The target was the transcriptional regulator AbiEi, a type IV toxin–antitoxin system antitoxin from Candidatus Thermoplasmatota.

Target sequence: MNRYTKMYGWLYNTFGTTQFTTNDFRMMFPSPQPTKTIHDLIKLDFMKRVQHGKYQMVKPEEFVRQIVQDNVNKEGIVQQAEKIYAFCESTAVTIWTGGYYWTDFTKGFKPIHIKVFMKDMSYWIDFFKRHDAEYVIAGEQKTLFGVTYVVHPTDTILYEMKDGDPIIPLKEMIQFCQDNILSYRPALEYLDKKLNLGLFSDHEQAAS

Starting binder, a 66-residue minibinder: MSYSDYSEKQERALKRLGKKFEKFLEKIAEKQEENGDEFSDEDEEELEKALRSIVSEALKALDENS

Structure prediction before any mutation:
């Protein structure tokens, strides 16, 4: 666990929401570099400066709200992109089902899957850096936390527009679900009934 | 997005998760009082899982209304 997260727990239990000085911090939490430590805690949104030389711990509820807001802000950045992309995989399933089906919910991780052209990868790397957004290339092993873009470089992107969002076509999303049927059968059954797609025989539909 | 237009259900979830996070910080302080700054590998893993769970629940609460 990050040492600053442990410091947050210690400092919040020491000071609560009471304002304190740099000297109060130094006396209660000895550090070789107290000014740097305070700067880092503020940068992580664990602490805030209320005036020169006076600080206050961020309330736990306020911190949770800031994490949520920061992640919501990062979800929308692709609307600013100047290169072609399309939502794919589980993200496309969630969009096509109108939020009915959510299968990629993992412990502390919310992936946003996009297809991009392989030739545009340098643009996308710079784009995510400029927006301070986390990303991973699909298939790379990386510990993921919060909202993370999962980037699928490809030579071919077909897409439809749904509520202003470029998304893989319904047919491609259905194929993805069929290729991963153990995870996505409920999503296919939902869409089949709602859109009358004829994906299941009467015998197969009874197996939900 | 400078506005957060949370539903009543989302607001209740965020408040509940704020309380869970506060209890998590209390747990950190208890472990630190017992062990100093060096937690066992088991305690580190337990606390990391708890933090990831809180963040995951917060993100899920935003999507319940979509």
């Amino acid at each position: 666990m990050n040492r600053y997260t442990k410091m947050y727990g210690w400092l919040y239990n020491t000071f609560g929401t009471t304002q304190f000085t740099t000297n109060d911090f130094r006396m209660m939490f000895p550090s070789p570099q107290p000014t740097k430590t305070i700067h880092d805690l503020i940068k992580l949104d664990f602490m805030k400066r209320v005036q020169h030389g006076k600080y206050q711990m961020v309330k736990p509820e306020e911190f949770v709200r800031q994490i949520v807001q920061d992640n919501v802000n990062k979800e929308g950045i692709v609307q600013q992109a100047e290169k072609i992309y399309a939502f794919c995989e589980s993200t496309a399933v969630t969009i096509w089902t109108g939020g009915y089906y959510w299968t990629d919910f993992t412990k502390g991780f919310k992936p946003i899957h996009i297809k991009v052209f392989m030739k545009d990868m340098s643009y996308w790397i710079d784009f995510f850096k400029r927006h301070d957004a986390e990303y991973v290339i699909a298939g790379e092993q990386k510990t993921l936390f919060g909202v993370t873009y999962v980037v699928h470089p490809t030579d071919t992107i077909l897409y439809e527009m749904k509520d202003g969002d470029p998304i893989i076509p319904l047919k491609e999303m259905i194929q993805f679900c069929q290729d991963n049927i153990l995870s996505y059968r409920p999503a296919l059954e939902y869409l089949d009934k709602k859109l009358n797609l004829g994906l299941f025989s009467d015998h197969e539909q009874a197996a939900s | 997005m400078s506005y957060s237009d949370y539903s009543e259900k989302q607001e209740r979830a965020l408040k509940r998760l704020g309380k869970k996070f506060e209890k998590f910080l209390e747990k950190i302080a208890e472990k630190q009082e017992e062990n100093g700054d060096e937690f066992s590998d088991e305690d580190e893993e337990e606390l990391e899982k708890a933090l990831r769970s809180i963040v995951s629940e917060a993100l899920k609460a935003l999507d319940e209304n979509s």

All structures and binding effects here are model predictions, and experiments might show something different.

The first design changed Ser66 to Asp at the binder's C-terminus, where the serine had no lasting contact with the target. Relative to the starting binder, predicted affinity was neither raised nor lowered. The aspartate found no partner either, which probably made its charge unimportant. Elsewhere, binder Arg52 lost its hydrogen bond to the backbone of target Leu144 at no evident cost. The starting sequence remained the working design.

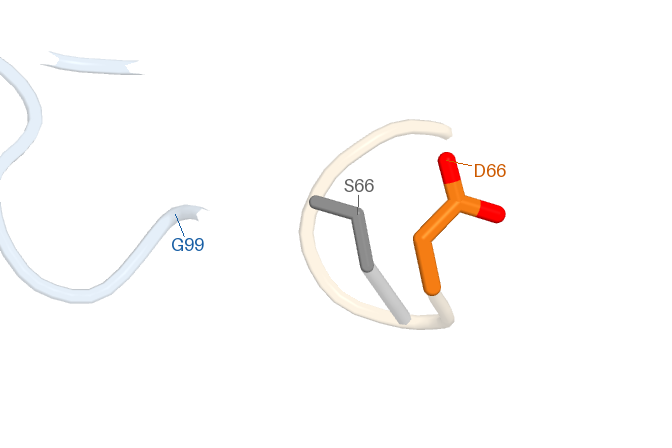
Ser66 to Asp near target Gly99, with the old side chain in gray, the new one in orange and target residues in blue. These views use one predicted model apiece and draw its polar contacts as dashes; the description keeps to bonds found in a majority of the models.

Leu14 to Gln altered a residue in the binder's first helix that lay against target Arg65. Recognition of the target was predicted to continue essentially unaltered. Glutamine still leaned on Arg65, although the binder shifted and traded some contacts for others. This position apparently did not need a purely hydrophobic side chain. Leu14 stayed.

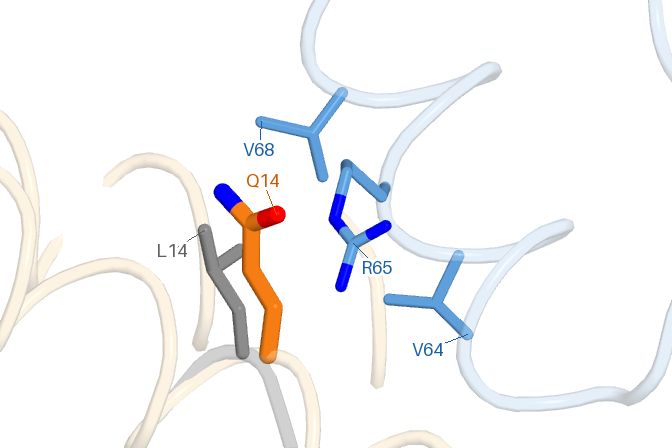
Leu14 to Gln, with target Val64, Arg65 and Val68.

Tyr3 to Arg came next, in the binder's N-terminal loop, where the tyrosine only grazed target Gln69. For this variant, computed affinity rose, and it became the working design. The arginine made no persistent contact, however, and binder Ser56 came away from target Phe105, so the contacts did not explain the gain.

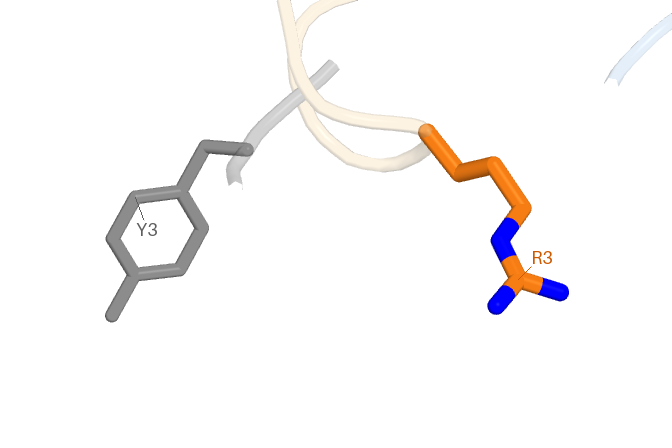
Tyr3 to Arg, with the old binder laid onto the new pose and no target residue near enough to draw.

Leu25 to Arg changed a first-helix residue nestled among target Tyr8, Gly9, Tyr12 and Pro60. With this edit, the target was predicted to be held far more weakly, and the binder could no longer be placed on it with confidence. Aromatic rings, a glycine and a proline make a largely nonpolar seat that suits leucine, and a long, charged side chain was probably hard to accommodate there. The edit was dropped.

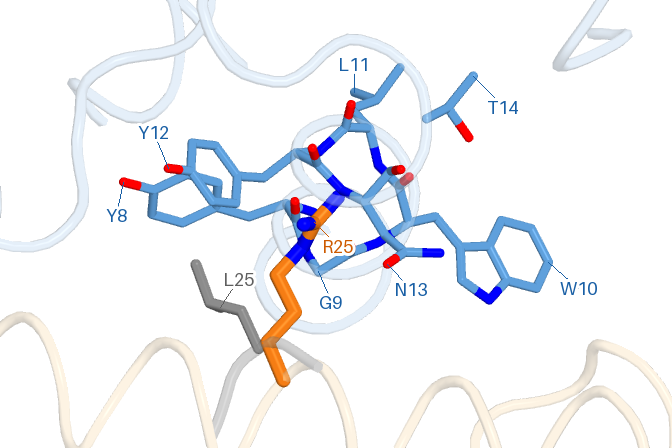
Leu25 to Arg, laid onto the earlier design's pose, with target residues including Tyr8, Gly9, Tyr12 and Asn13.

In the binder's second helix, Glu48 to His replaced a side chain that just brushed target Met1. Predicted affinity was lowered relative to the working design, so Glu48 was kept. The histidine scarcely reached target Asn2, while binder Leu25 lost target Tyr12 and binder Ile28 lost target Met1 and Gly9. The cost may have been indirect, through looser seating of the first helix.

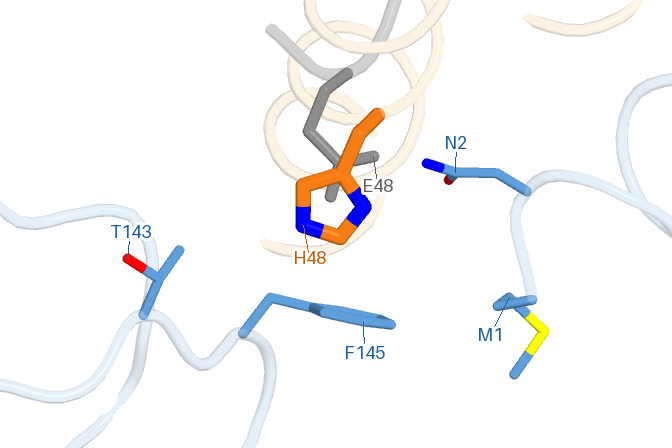
Glu48 to His, with target Met1, Asn2, Thr143 and Phe145.

Glu44 to Asp shortened a second-helix residue that formed a salt bridge with target Lys6 and a hydrogen bond to the backbone of target Met1. Modelled recognition was about as good as before. Aspartate kept the salt bridge and gave up the hydrogen bond, suggesting that the shorter acid reached far enough and the backbone contact was dispensable. The working design was unchanged.

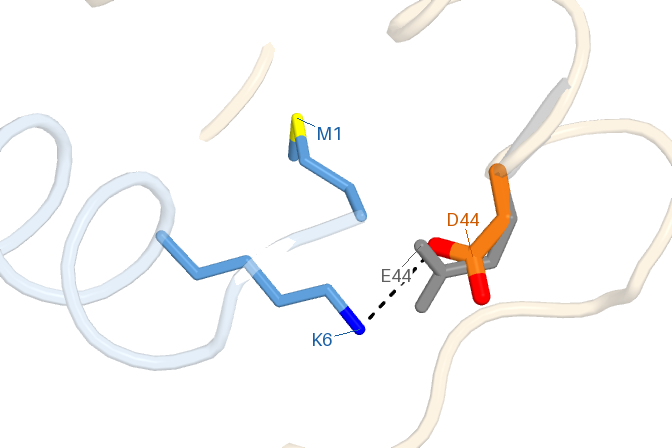
Glu44 to Asp beside target Met1 and Lys6, with the old binder laid onto the new pose.

Ser2 to Thr added a methyl group near the binder's N-terminus, where the serine made only glancing contact with target Gln69. For this variant, predicted affinity stayed level. The threonine settled against nothing on the target, as might be expected of a conservative change in a loose tail, and it was not carried forward.

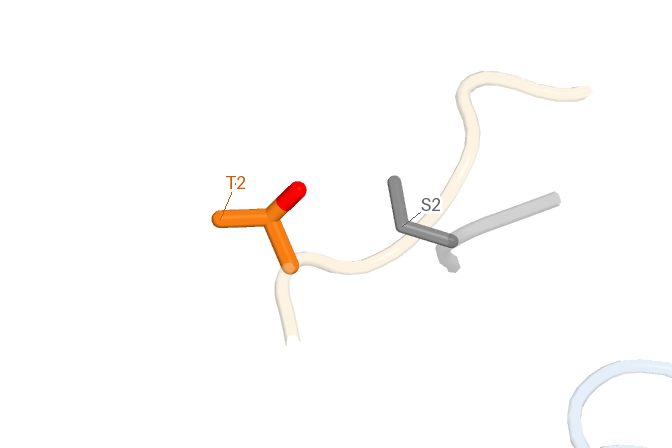
Ser2 to Thr, with the old binder laid onto the new pose and no target residue within drawing range.

Asp63 to Gly removed a side chain at the end of the binder's second helix. The aspartate had paired with target Lys110 and rested on target Phe105, while sitting close to the like charge of target Glu75. The target was predicted to be held more weakly. Glycine made no stable contact, and binder Lys60 also lost Phe105. Lost packing and glycine's tendency to fray a helix could both have contributed. Asp63 was retained.

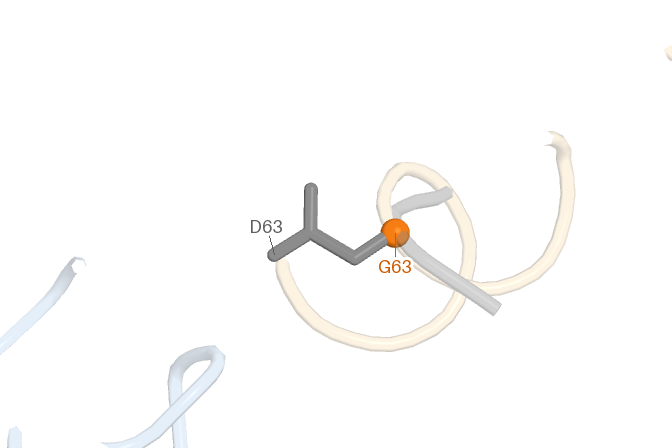
Asp63 to Gly, with the old binder laid onto the new pose and no target residue close enough to show.

Met1 to Tyr changed the binder's first residue, which lightly touched target Gln69 and Val72. Computed affinity was neither raised nor lowered. The ring found no regular resting place, probably because the terminus was too mobile to make use of it. The working design kept its methionine.

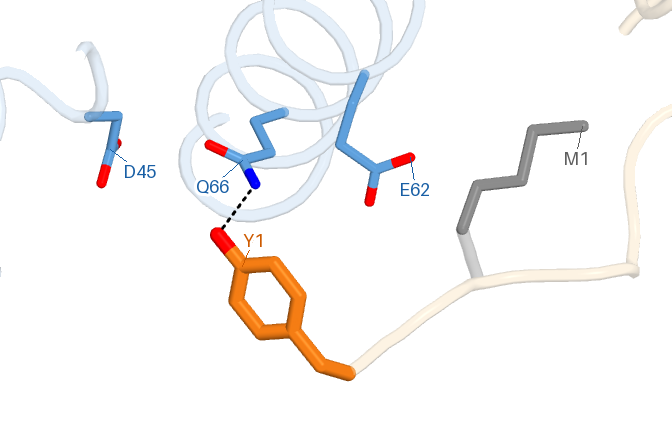
Met1 to Tyr, with target Asp45, Glu62 and Gln66 and the old binder laid onto the new pose.

Ser56 to Tyr put a large ring where a small second-helix residue lay against target Gly108. Recognition was predicted to deteriorate, and the edit was set aside. Tyrosine also lay against Gly108 and gained no further partner. The contacts gave no clear cause, though a helix passing this close to a target loop may leave little room for bulk.

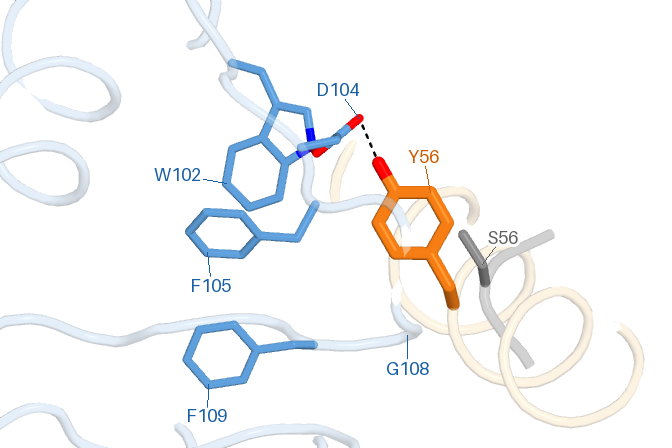
Ser56 to Tyr, with target Trp102, Phe105, Gly108 and Phe109.

Leu47 to Ile moved the branch point of a second-helix side chain that rested on target Met1. For this variant, predicted affinity rose, and it became the working design. Isoleucine lay against target Asn2, Thr5 and Lys6, and binder Glu44 gained hydrogen bonds to Asn2, although the first helix gave up some packing. With size and hydrophobicity much the same, the benefit probably came from a shape better matched to the start of the target's first helix.

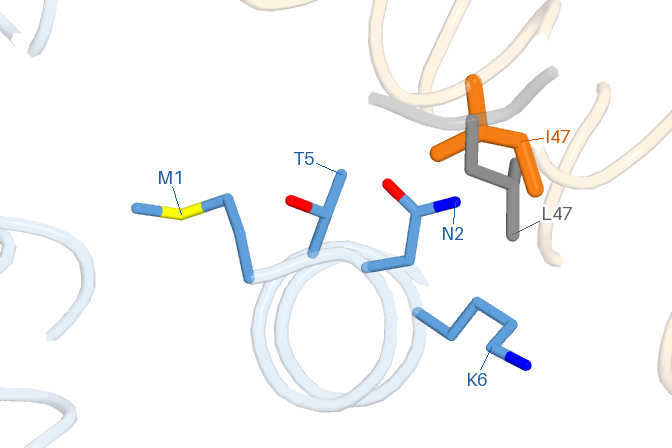
Leu47 to Ile, with target Met1, Asn2, Thr5 and Lys6.

Asp63 to Gln neutralized the binder residue that now rested on target Trp102, still paired with target Lys110 and close to target Glu75. The target was expected to be held about equally tightly. Glutamine kept the Trp102 contact but lost both the salt bridge and the repulsion, which may have cancelled. Set beside the glycine result, this suggested that having a side chain here mattered more than its charge. Asp63 stayed.

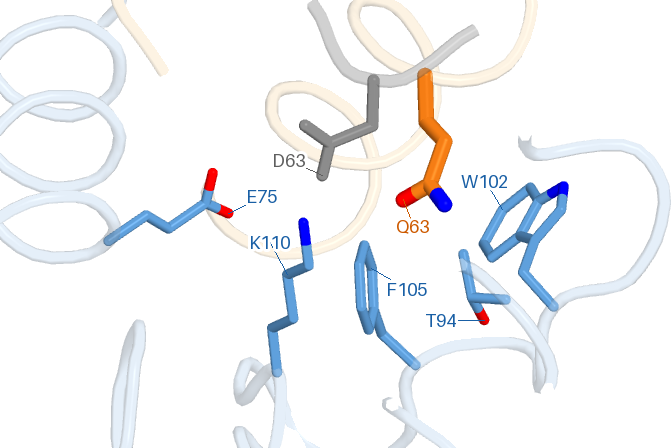
Asp63 to Gln, with target Glu75, Trp102, Phe105 and Lys110.

Lys60 to Trp replaced a second-helix residue lying on target Phe105. Relative to the working design, predicted affinity was essentially unchanged. Tryptophan spread over target Phe105, Thr106, Lys107 and Gly108, but the binder shifted and contacts along its first helix were rearranged. Any benefit from the broader coverage may have been offset by that movement, and the edit was not adopted.

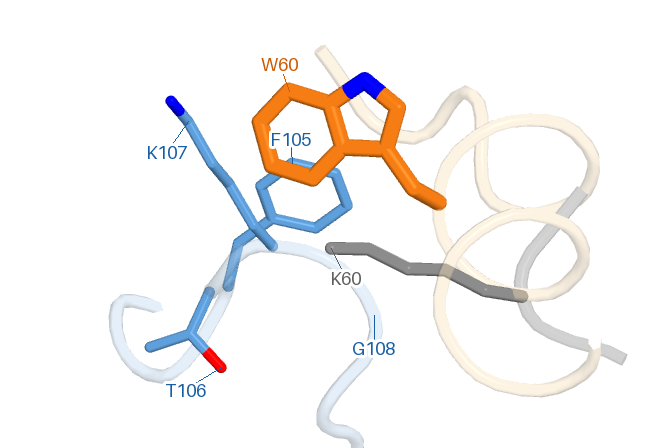
Lys60 to Trp, with target Phe105 through Gly108 and the old binder laid onto the new pose.

Ile47 to His revisited the binder position that sat against target Asn2, Thr5 and Lys6. Modelled recognition deteriorated. Histidine kept no steady hold on the target, and binder Glu44 lost a hydrogen bond to Asn2. A flat, polar ring seemed a poor substitute where both leucine and isoleucine had made contact, so Ile47 remained.

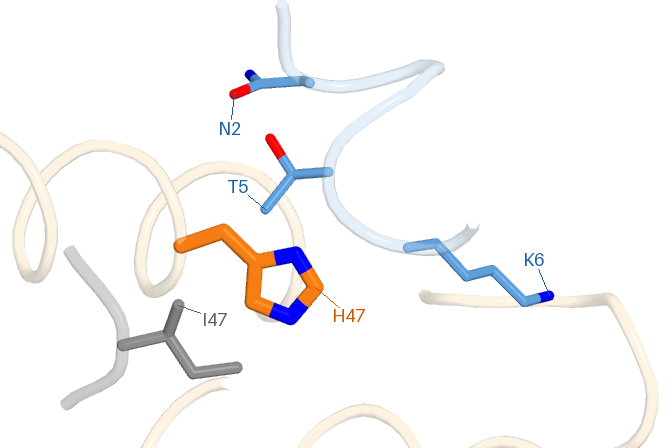
Ile47 to His, with target Asn2, Thr5 and Lys6.

Glu22 to Ser trimmed a first-helix residue that hydrogen-bonded to target Tyr12 and lay against both that ring and target Pro60. For this variant, predicted affinity rose sharply, and it became the working design. Serine kept only the Pro60 contact. Binder Tyr6 gained a hydrogen bond to target Gln69, while binder Leu14 and Phe21 met target Val68 and Val64, respectively. Those same contacts had appeared with Trp60 and His47, so they could not explain the gain alone. Perhaps the glutamate's bulk, or its charge near target Glu61, had cost more than its hydrogen bond returned.

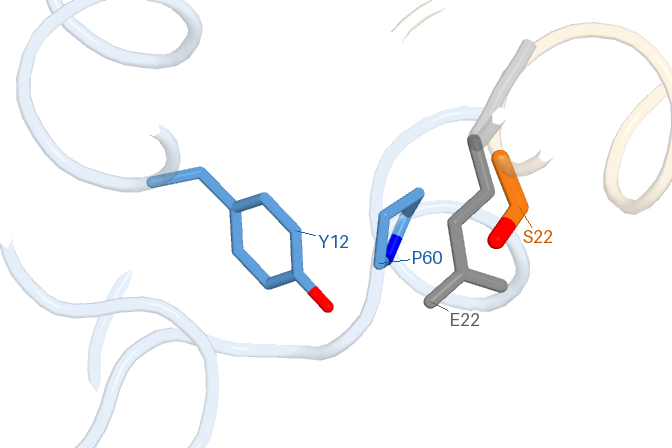
Glu22 to Ser, with target Tyr12 and Pro60.

Arg3 to Pro returned to the binder's N-terminal loop, where the arginine had by now settled against target Gln69 and Asn73. The target was predicted to be held about as tightly as before. Proline made no lasting contact, which implied that the arginine's contacts contributed little and that its earlier advantage over tyrosine need not have come from charge. Arg3 was kept.

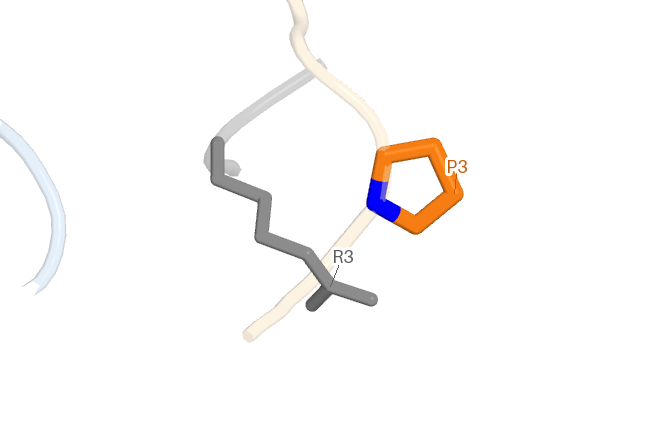
Arg3 to Pro, with the old binder laid onto the new pose and no target residue near enough to appear.

Arg52 to Lys exchanged basic residues in the binder's second helix, where the arginine lay on target Phe145 and hydrogen-bonded to the backbone of target Leu144. Computed affinity was neither raised nor lowered. Lysine preserved both interactions and also touched target Gly108, so a long side chain with a positive, hydrogen-donating tip appeared sufficient. The working design retained arginine.

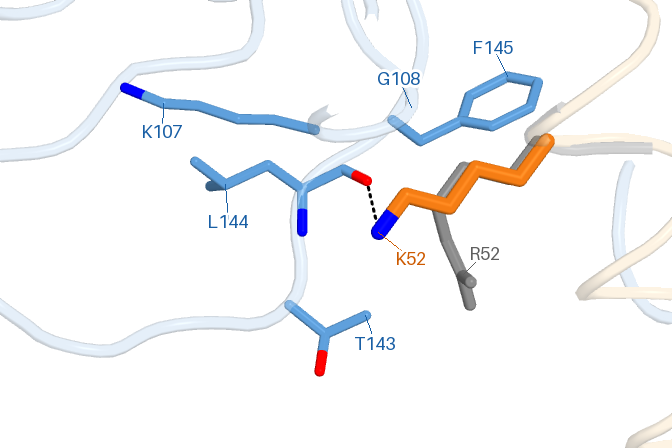
Arg52 to Lys, with target Gly108, Leu144 and Phe145.

Arg52 to Glu reversed the charge of that same binder residue, next to target Leu144 and Phe145. Recognition was predicted to deteriorate severely, and the edit was discarded. Glutamate still touched Phe145 but lost the hydrogen bond, since a carboxylate cannot donate to a backbone carbonyl. That bond had vanished harmlessly in the Asp66 design, so placing a negative charge beside the loop's backbone oxygens was probably the larger problem.

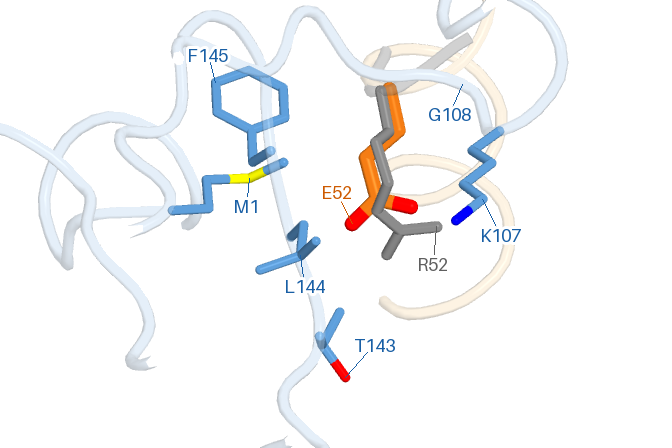
Arg52 to Glu, with target Lys107, Gly108, Leu144 and Phe145.

The best design overall combined Tyr3 to Arg, Leu47 to Ile and Glu22 to Ser. It was predicted to bind far better than the starting binder, with a confidently modelled interface.

Final binder: MSRSDYSEKQERALKRLGKKFSKFLEKIAEKQEENGDEFSDEDEEEIEKALRSIVSEALKALDENS

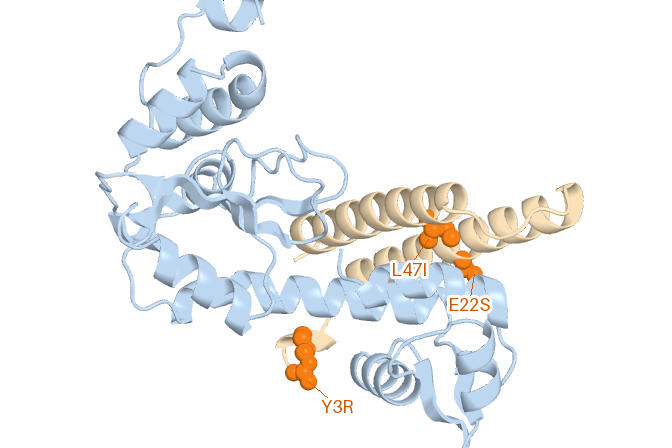
The final complex, with the target in pale blue, the binder in pale orange and the side chains that differ from the start as orange spheres.

For this target, the predictions favored two helices presenting nonpolar faces. On the binder's first helix, Phe21 and Leu25 covered the patch formed by target Tyr8, Tyr12, Pro60, Phe63 and Val64, and a small serine beside them at position 22 did much better than glutamate. On the second, Leu51, Val55 and Leu59 lay along target Phe63, Ile67 and the loop from Phe145 to Val147, although these binder residues, like Phe21, were never varied. Position 47 did best with isoleucine, which ended up against target Gly9.

Around that core, the predictions favored arginine or lysine at binder position 52, facing the backbone of target Leu144, a small residue at 56 beside target Gly108, and aspartate or glutamine at 63 near target Trp102. Either acid served at position 44, and the binder's termini were largely tolerant, though arginine beat tyrosine at position 3. The substitutions to avoid were above all arginine at 25 and glutamate at 52, followed by histidine at 47 or 48, tyrosine at 56 and glycine at 63.